The target is a LysR family transcriptional regulator from Periweissella cryptocerci.

Target sequence: MKSKDICRGIYYFKEVNMDKTEHMQSFDIRLLYIFSTVAELKSVSRTAEILNLSQPTITKSIHQLEIFLNMSLFTRNKGMMLTAAGQRAYEHSQYVLKSFETFGQIRSKDI

Starting nanobody, numbered sequentially along the chain: DVQLVESGGGLVQPGGSLRLSCAASESIFSGNIMAWYRQGPGEQRELVAVILPDGKAYYADSVKGRFTISRDNAKNMVYLLMSNLRPEDTAVYYCNRLARPPWGQGTQVTVSS

Co-folded model of the target and the binder:
């Protein structure tokens, strides 16, 4: 789904591109953690219970990540199975999370 | 700086039992949700069991009733007691924080038919 196809053939390509900086600044690393947890537990309700979050919060977080990546991450069933794109996103999320943790452990004498 | 060490794997007959152990650094273990995962030959890694800091546990359907996860918060240890083992339980078993990298080397469990 492209934003340029939303209205009567009027393209908002320039306005979407003008939001690139705002788009990147709205990204929250917790979206990756929540997504990865749902992918592993295969259940929104179990993820909500284990992380002590509401189910709407989980669903919103997944939706926000899908918008960020412009892709569908899960099939629409109770089991929460990853799409092919979702599997790749899960694999990349693990690298990002690893790098983020490494960054948080920077020490001055570990150069 | 040792982060995670899994142990207790081995060769066991069907119907047998094994107890896996995971020694974690305090930074990995304290206050975190811990889990056991496994990866069988040619398979993707799958979640087996989860244990919260207060000791509440959750299990994959394939192991429910046969496996028990536990933790010792004073020793920063996580355990997986595996009972009534089946050939399908053959895998490398990994301990980690839930949904967090990195991965240790794991411990091999082999259930011979």
């Amino acid at each position: 789904m492209k934003s340029k196809d939303i209205c009567r053939g009027i393209y908002y390509f320039k306005e979407v591109n003008m939001d690139k900086t705002e788009h990147m600044q709205s990204f929250d690393i917790r979206l990756l953690y929540i997504f990865s947890t749902v992918a592993e537990l295969k259940s929104v309700s179990r993820t909500a219970e284990i992380l002590n979050l509401s189910q709407p919060t989980i669903t919103k977080s997944i939706h926000q990540l899908e918008i960020f990546l412009n892709m569908s991450l899960f099939t629409r069933n109770k089991g929460m199975m990853l799409t092919a794109a979702g599997q790749r996103a899960y694999e990349h999320s693990q690298y990002v999370l690893k790098s983020f943790e490494t960054f948080g452990q920077i020490r001055s004498k570990d150069i | 700086d040792v982060q995670l060490v899994e142990s207790g794997g081995g060769l066991v007959q069907p119907g047998g039992s094994l107890r896996l152990s995971c020694a974690a650094s305090e930074s990995i273990f304290s206050g975190n949700i811990m889990a056991w995962y496994r990866q069988g030959p040619g398979e993707q890694r799958e979640l087996v069991a989860v244990i919260l800091p207060d000791g509440k546990a959750y299990y994959a359907d394939s192991v429910k009733g046969r496996f028990t996860i536990s933790r010792d918060n004073a020793k920063n240890m996580v355990y997986l007691l595996m009972s009534n083992l089946r050939p399908e339980d053959t895998a490398v078993y990994y301990c980690n924080r839930l949904a967090r990298p990195p991965w240790g080397q794991g411990t091999q469990v082999t259930v011979s038919s």

All structures here are predicted, and every verdict on binding is computed from them, not measured.

What does L98→P do in the binder's CDR3, where the leucine rests against target T37? It is expected to reduce affinity sharply, and the starting sequence remains the working design. No reliable binding pose emerges. Proline restricts the backbone and lacks an amide hydrogen, so it may distort the loop.

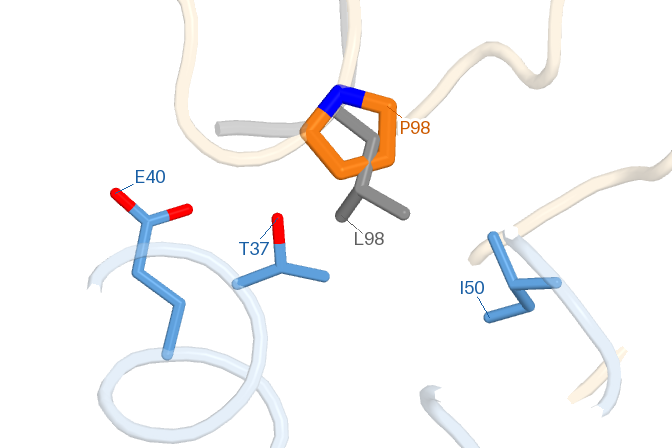
L98→P beside target T37, E40 and I50, with the old side chain gray, the new one orange and target residues blue. Here and below, any dashes link polar atoms that lie close in one sampled model; only those that persist from model to model count as bonds in the text.

What about P102→Q, at a CDR3 proline that only grazes target E101? This design is a better predicted binder and becomes the working design. The glutamine lies against target K98, and the backbone of binder A99 gains a hydrogen bond to target Q94. Releasing the proline's constraint may let the loop settle.

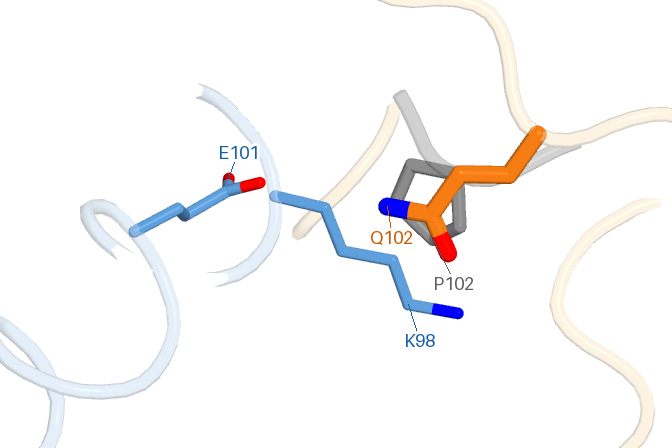
P102→Q with target K98 and E101.

How does A99→W fare? The binder's alanine nestles against target Y33, S36 and T37, its backbone hydrogen-bonding to E40 and Q94. Computed binding goes down steeply, so alanine stays. Tryptophan contacts target Y33 and L51 and hydrogen-bonds to T37, but the pose shifts and those backbone bonds disappear. The site probably has too little room for the ring.

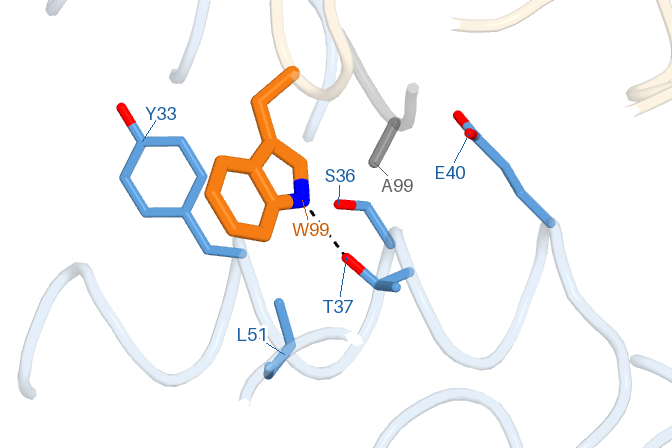
A99→W with target Y33, S36, T37, E40 and L51.

What follows from R100→M, where the binder's arginine leans on target Y33 and L97? The edit is predicted to boost binding and is kept. Methionine retains the Y33 contact, and the backbone of binder L98 now hydrogen-bonds to that tyrosine. A flexible, uncharged chain plausibly suits this largely hydrophobic patch better.

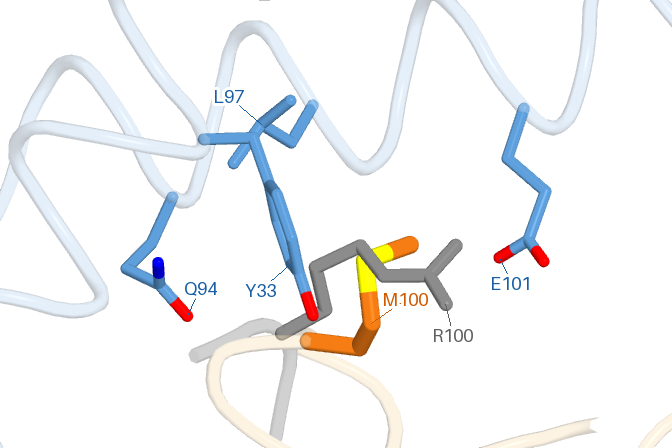
R100→M with target Y33, Q94, L97 and E101.

How does Y58→F + R97→H compare? In CDR2, Y58 covers target R46, E49 and I50 and hydrogen-bonds to E49, while in CDR3, R97 forms a salt bridge with target E101. The design is expected to be a weaker binder and is set aside. Phenylalanine still meets E49 and I50 but cannot make the hydrogen bond, and histidine, shorter and mostly neutral, loses the salt bridge. Either loss could be responsible.

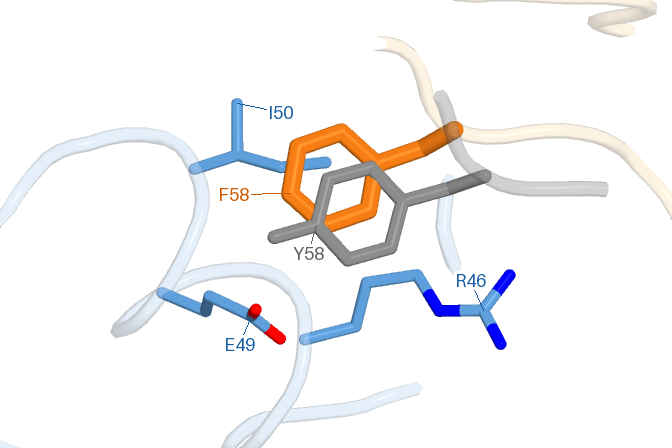
Y58→F with target R46, E49 and I50.

What happens with K56→N + Y58→D + L98→S? Binder K56 pairs with target E49, Y58 lies over R46, E49 and I50, and L98 contacts T37, its backbone bonded to Y33. The combination is predicted to diminish binding greatly and is dropped. The complex cannot be modelled with confidence. Removing a positive charge, adding a negative one near E49 and stripping hydrophobic surface could all contribute.

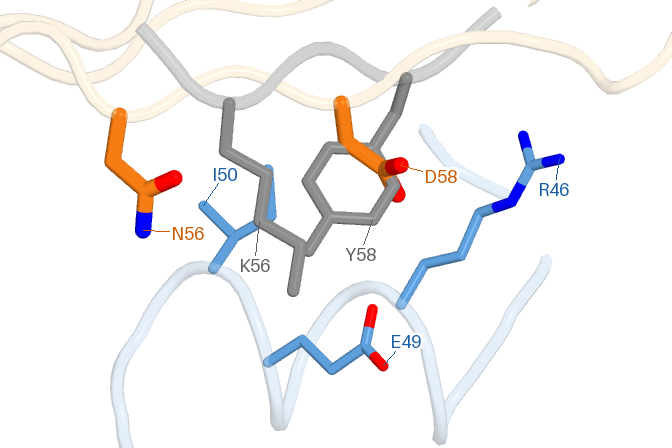
Y58→D and K56→N with target R46, E49 and I50.

Where does I33→L + Y59→W lead? The binder's CDR1 isoleucine sits against target I50, and its CDR2 tyrosine just brushes R46. This is a far poorer predicted binder, so neither edit stays. Leucine only skims target I50 and L51, tryptophan remains marginal, and binder K56 loses its salt bridge. Altered shape may loosen the fit, though neither edit can be singled out.

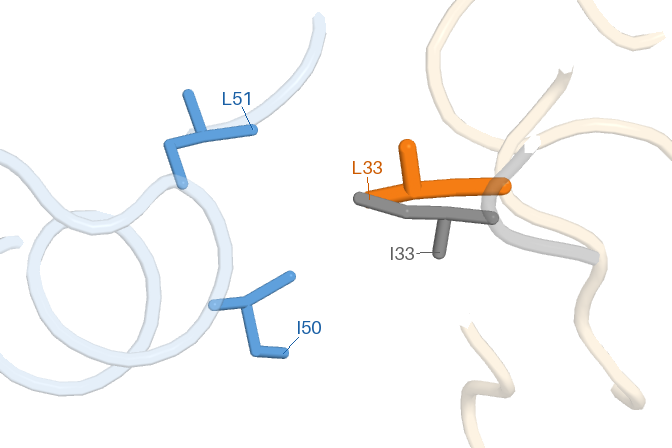
I33→L with target I50 and L51.

What of S30→R, at a CDR1 serine with no lasting target contact? Computed binding goes down, and serine is retained. Arginine finds no steady partner either, yet binder I33 loses target I50 and the K56 salt bridge breaks. Any effect seems indirect, and the contacts do not reveal its cause.

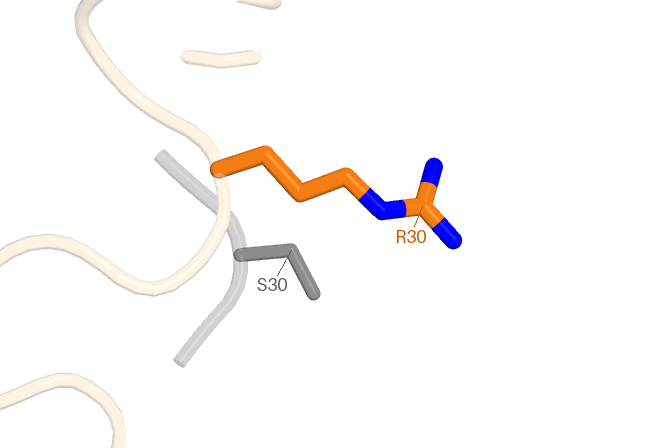
S30→R, with no target residue close enough to draw.

What comes of Y59→F + Q102→G, where the binder residues only graze target R46 and E101, respectively? The pair is expected to enhance affinity, and both edits enter the working design. The backbone of F59 hydrogen-bonds to target R46, while G102 makes no steady contact. That bond or extra freedom in CDR3 might explain the gain.

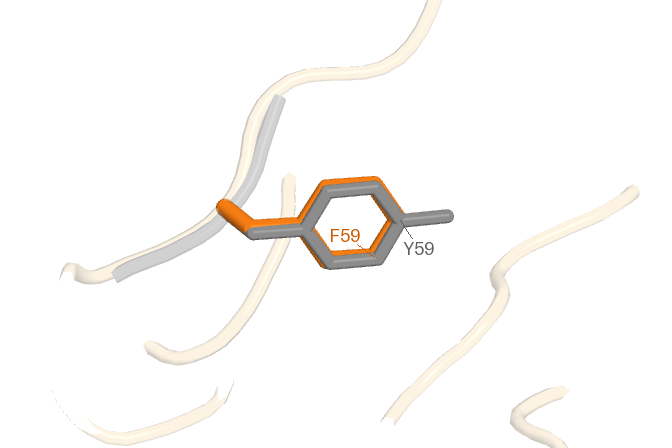
Y59→F, with no target residue near enough to show.

How does the binder respond to I33→W + P101→S? Its isoleucine touches target I50, and its CDR3 proline lies against target L97 and K98. Computed binding falls a long way, and the pair is discarded. No dependable pose is found. Tryptophan may crowd I50, or serine may give up the proline's rigidity and nonpolar contact.

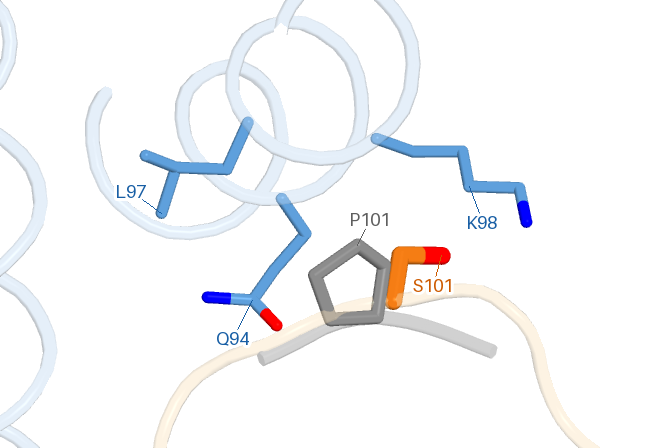
P101→S with target Q94, L97 and K98.

What about L52→K + L98→F? In CDR2, L52 hardly reaches target I50, while binder L98 contacts T37 and bonds to Y33 through its backbone. The result is expected to be a much weaker binder, so both leucines remain. Lysine meets target I50 and hydrogen-bonds to N52 and the E49 backbone, and phenylalanine extends to L41 and I50. But binder A99 loses T37 and its backbone bonds, suggesting that the new contacts displace more valuable ones.

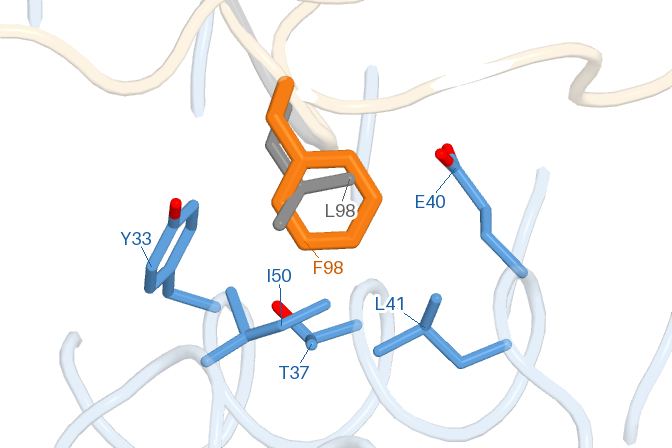
L98→F with target Y33, T37, E40, L41 and I50.

What does A99→Y + M100→Q bring? Binder A99 fits against target Y33, S36 and T37, with backbone bonds to E40 and Q94, and M100 contacts Y33. The edits are expected to reduce affinity severely and are not kept. The prediction settles on no trustworthy pose. Crowding at 99 would echo the tryptophan result, although the more polar glutamine may share the blame.

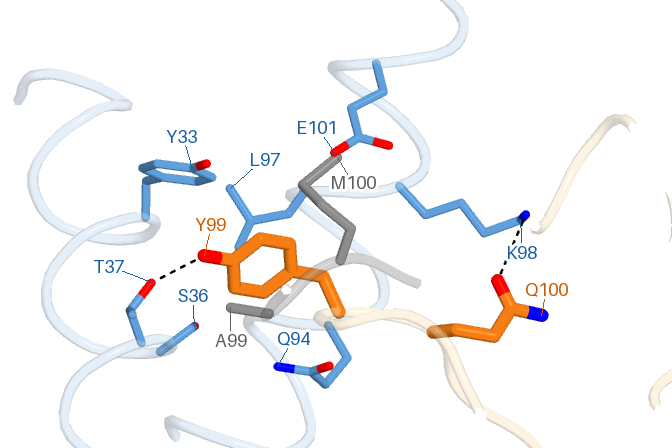
A99→Y and M100→Q with target Y33, S36, T37, Q94, L97, K98 and E101.

How does P101→L fare, given the binder proline's contact with target L97 and K98? It makes a much poorer predicted binder, and proline stays. Leucine meets target Q94, Y95 and K98 but leaves L97. Binder A99 loses T37, and binder R97 comes close to the like-charged target K98. The proline's ring probably helps position the loop.

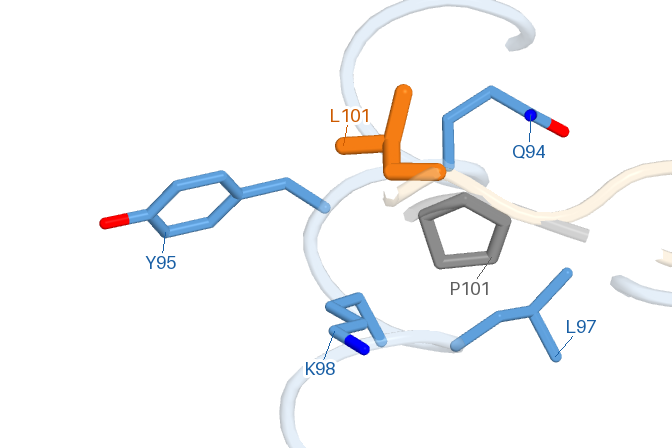
P101→L with target Q94, Y95, L97 and K98.

What happens with G102→Q, which restores glutamine where the binder's glycine has no steady contact? Computed binding drops markedly, so glycine is retained. Glutamine merely brushes target K98, and the contacts do not explain the loss. It outdid proline earlier, but glycine's backbone freedom may suit this position better still.

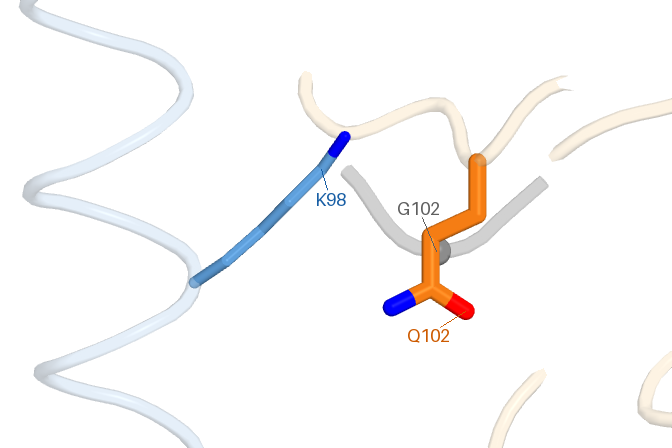
G102→Q with target K98.

What is the effect of L52→A, trimming a binder leucine that scarcely meets target I50? Predicted binding is essentially unchanged, and the working design keeps leucine. Alanine has no steady contact, while binder K56 gains a hydrogen bond to the target E49 backbone. The leucine apparently contributes little.

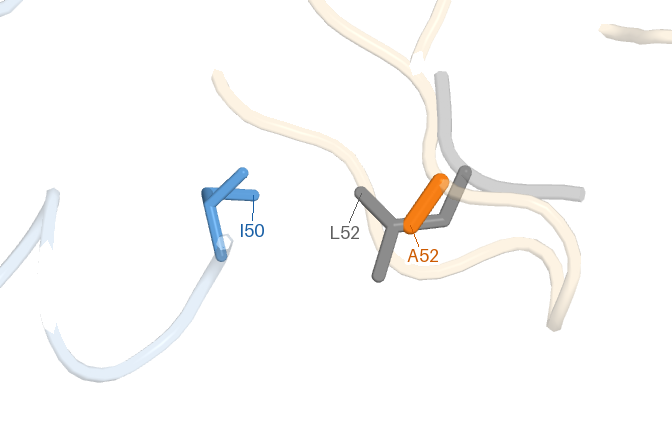
L52→A with target I50.

How about F59→Y + P101→G? The binder's F59 backbone bonds to target R46, and its P101 rests on L97 and K98. This design is predicted to diminish binding and is passed over. Tyrosine loses the R46 bond, and glycine trades the proline's contacts for a backbone hydrogen bond to target Q94. Either change might account for the decline.

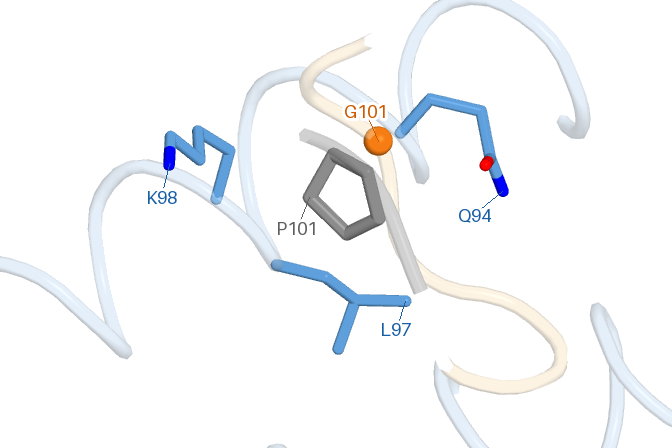
P101→G with target Q94, L97 and K98.

Where does I33→P + L52→A + L98→I take the binder? Its I33 contacts target I50, L52 just grazes that residue, and L98 meets T37 with a backbone bond to Y33. Computed binding goes up, making this the working design. Both P33 and A52 sit against target I50, I98 contacts Y33 and T37 without the backbone bond, and binder M100 reaches L97 and E101. Compact side chains may allow a closer fit. L52→A alone was neutral, but the credit cannot be assigned to any one edit.

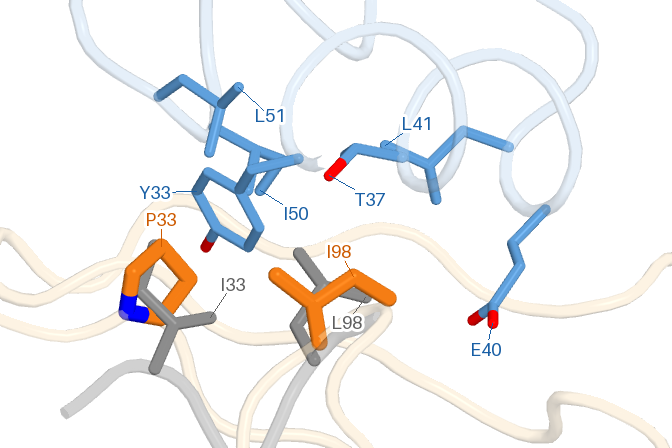
L98→I and I33→P with target Y33, T37, E40, L41, I50 and L51.

What does P101→L do in this new setting, where the binder's proline still lies on target L97 and K98? It is expected to reduce affinity and is left out. Leucine touches target Q94 and K98 but again loses L97, supporting the idea that proline fits this spot.

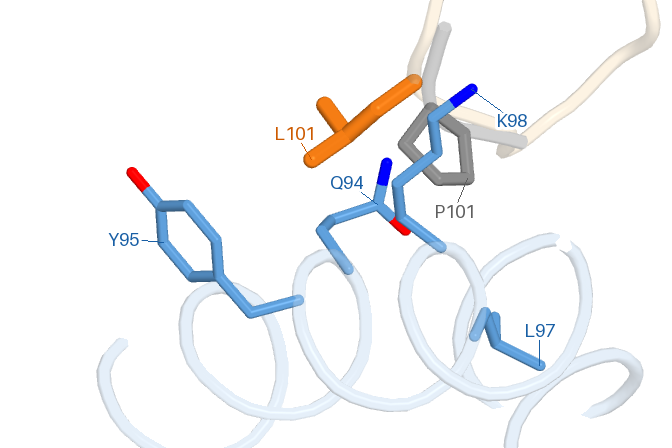
P101→L with target Q94, Y95, L97 and K98.

And Y58→F by itself, where the binder's tyrosine spans target R46, E49 and I50 and hydrogen-bonds to E49? Computed binding stays about level, and tyrosine is kept. Phenylalanine covers the same residues, and binder K56 regains its salt bridge to E49. The hydroxyl seems dispensable, which points to R97→H as the likelier cause of the earlier pair's loss, though the background differs.

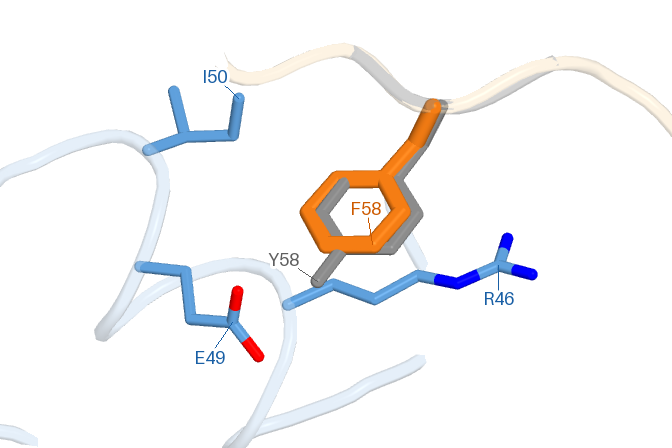
Y58→F with target R46, E49 and I50.

The best design overall differs from the start by I33→P + L52→A + Y59→F + L98→I + R100→M + P102→G. It is expected to be a far stronger binder, and its interface is predicted with confidence.

Final sequence: DVQLVESGGGLVQPGGSLRLSCAASESIFSGNPMAWYRQGPGEQRELVAVIAPDGKAYFADSVKGRFTISRDNAKNMVYLLMSNLRPEDTAVYYCNRIAMPGWGQGTQVTVSS

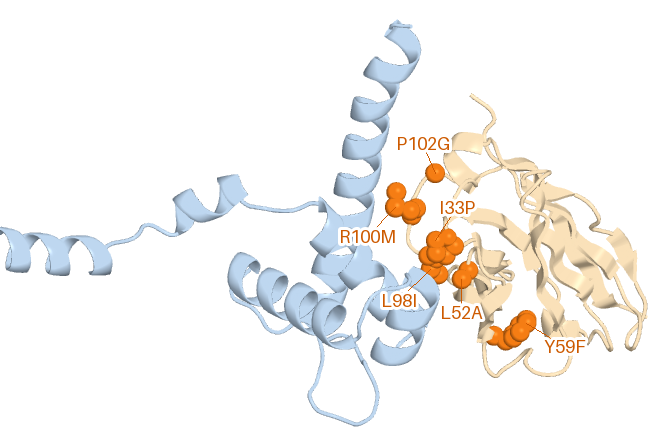
The whole final complex, with the target pale blue, the binder pale orange and side chains that differ from the start as orange spheres.

What, then, does this target want? The predictions favor a closely fitted, mostly nonpolar CDR3 against its helices. That means leucine or isoleucine at binder 98 by target T37, a small alanine at 99 by S36 and T37, methionine at 100 over Y33 and L97, proline at 101 against L97 and K98, and flexible glycine at 102. Binder R97 supplies a positive charge for target E101.

Around target I50, they favor compact nonpolar side chains at binder 33, 50 and 52, with an aromatic ring at 58, either tyrosine or phenylalanine. Binder K56 stays beside target E49, and framework Y37, never edited, hydrogen-bonds to target E40.

The predictions argue against large rings at binder 99, proline at 98, replacing the proline at 101, and arginine at 30. Bulky aromatics at 33, 59 or 98 and an acid at 58 are also suspect, though they appear only alongside other edits. Added contacts seem to help predicted binding only when CDR3 keeps its fit.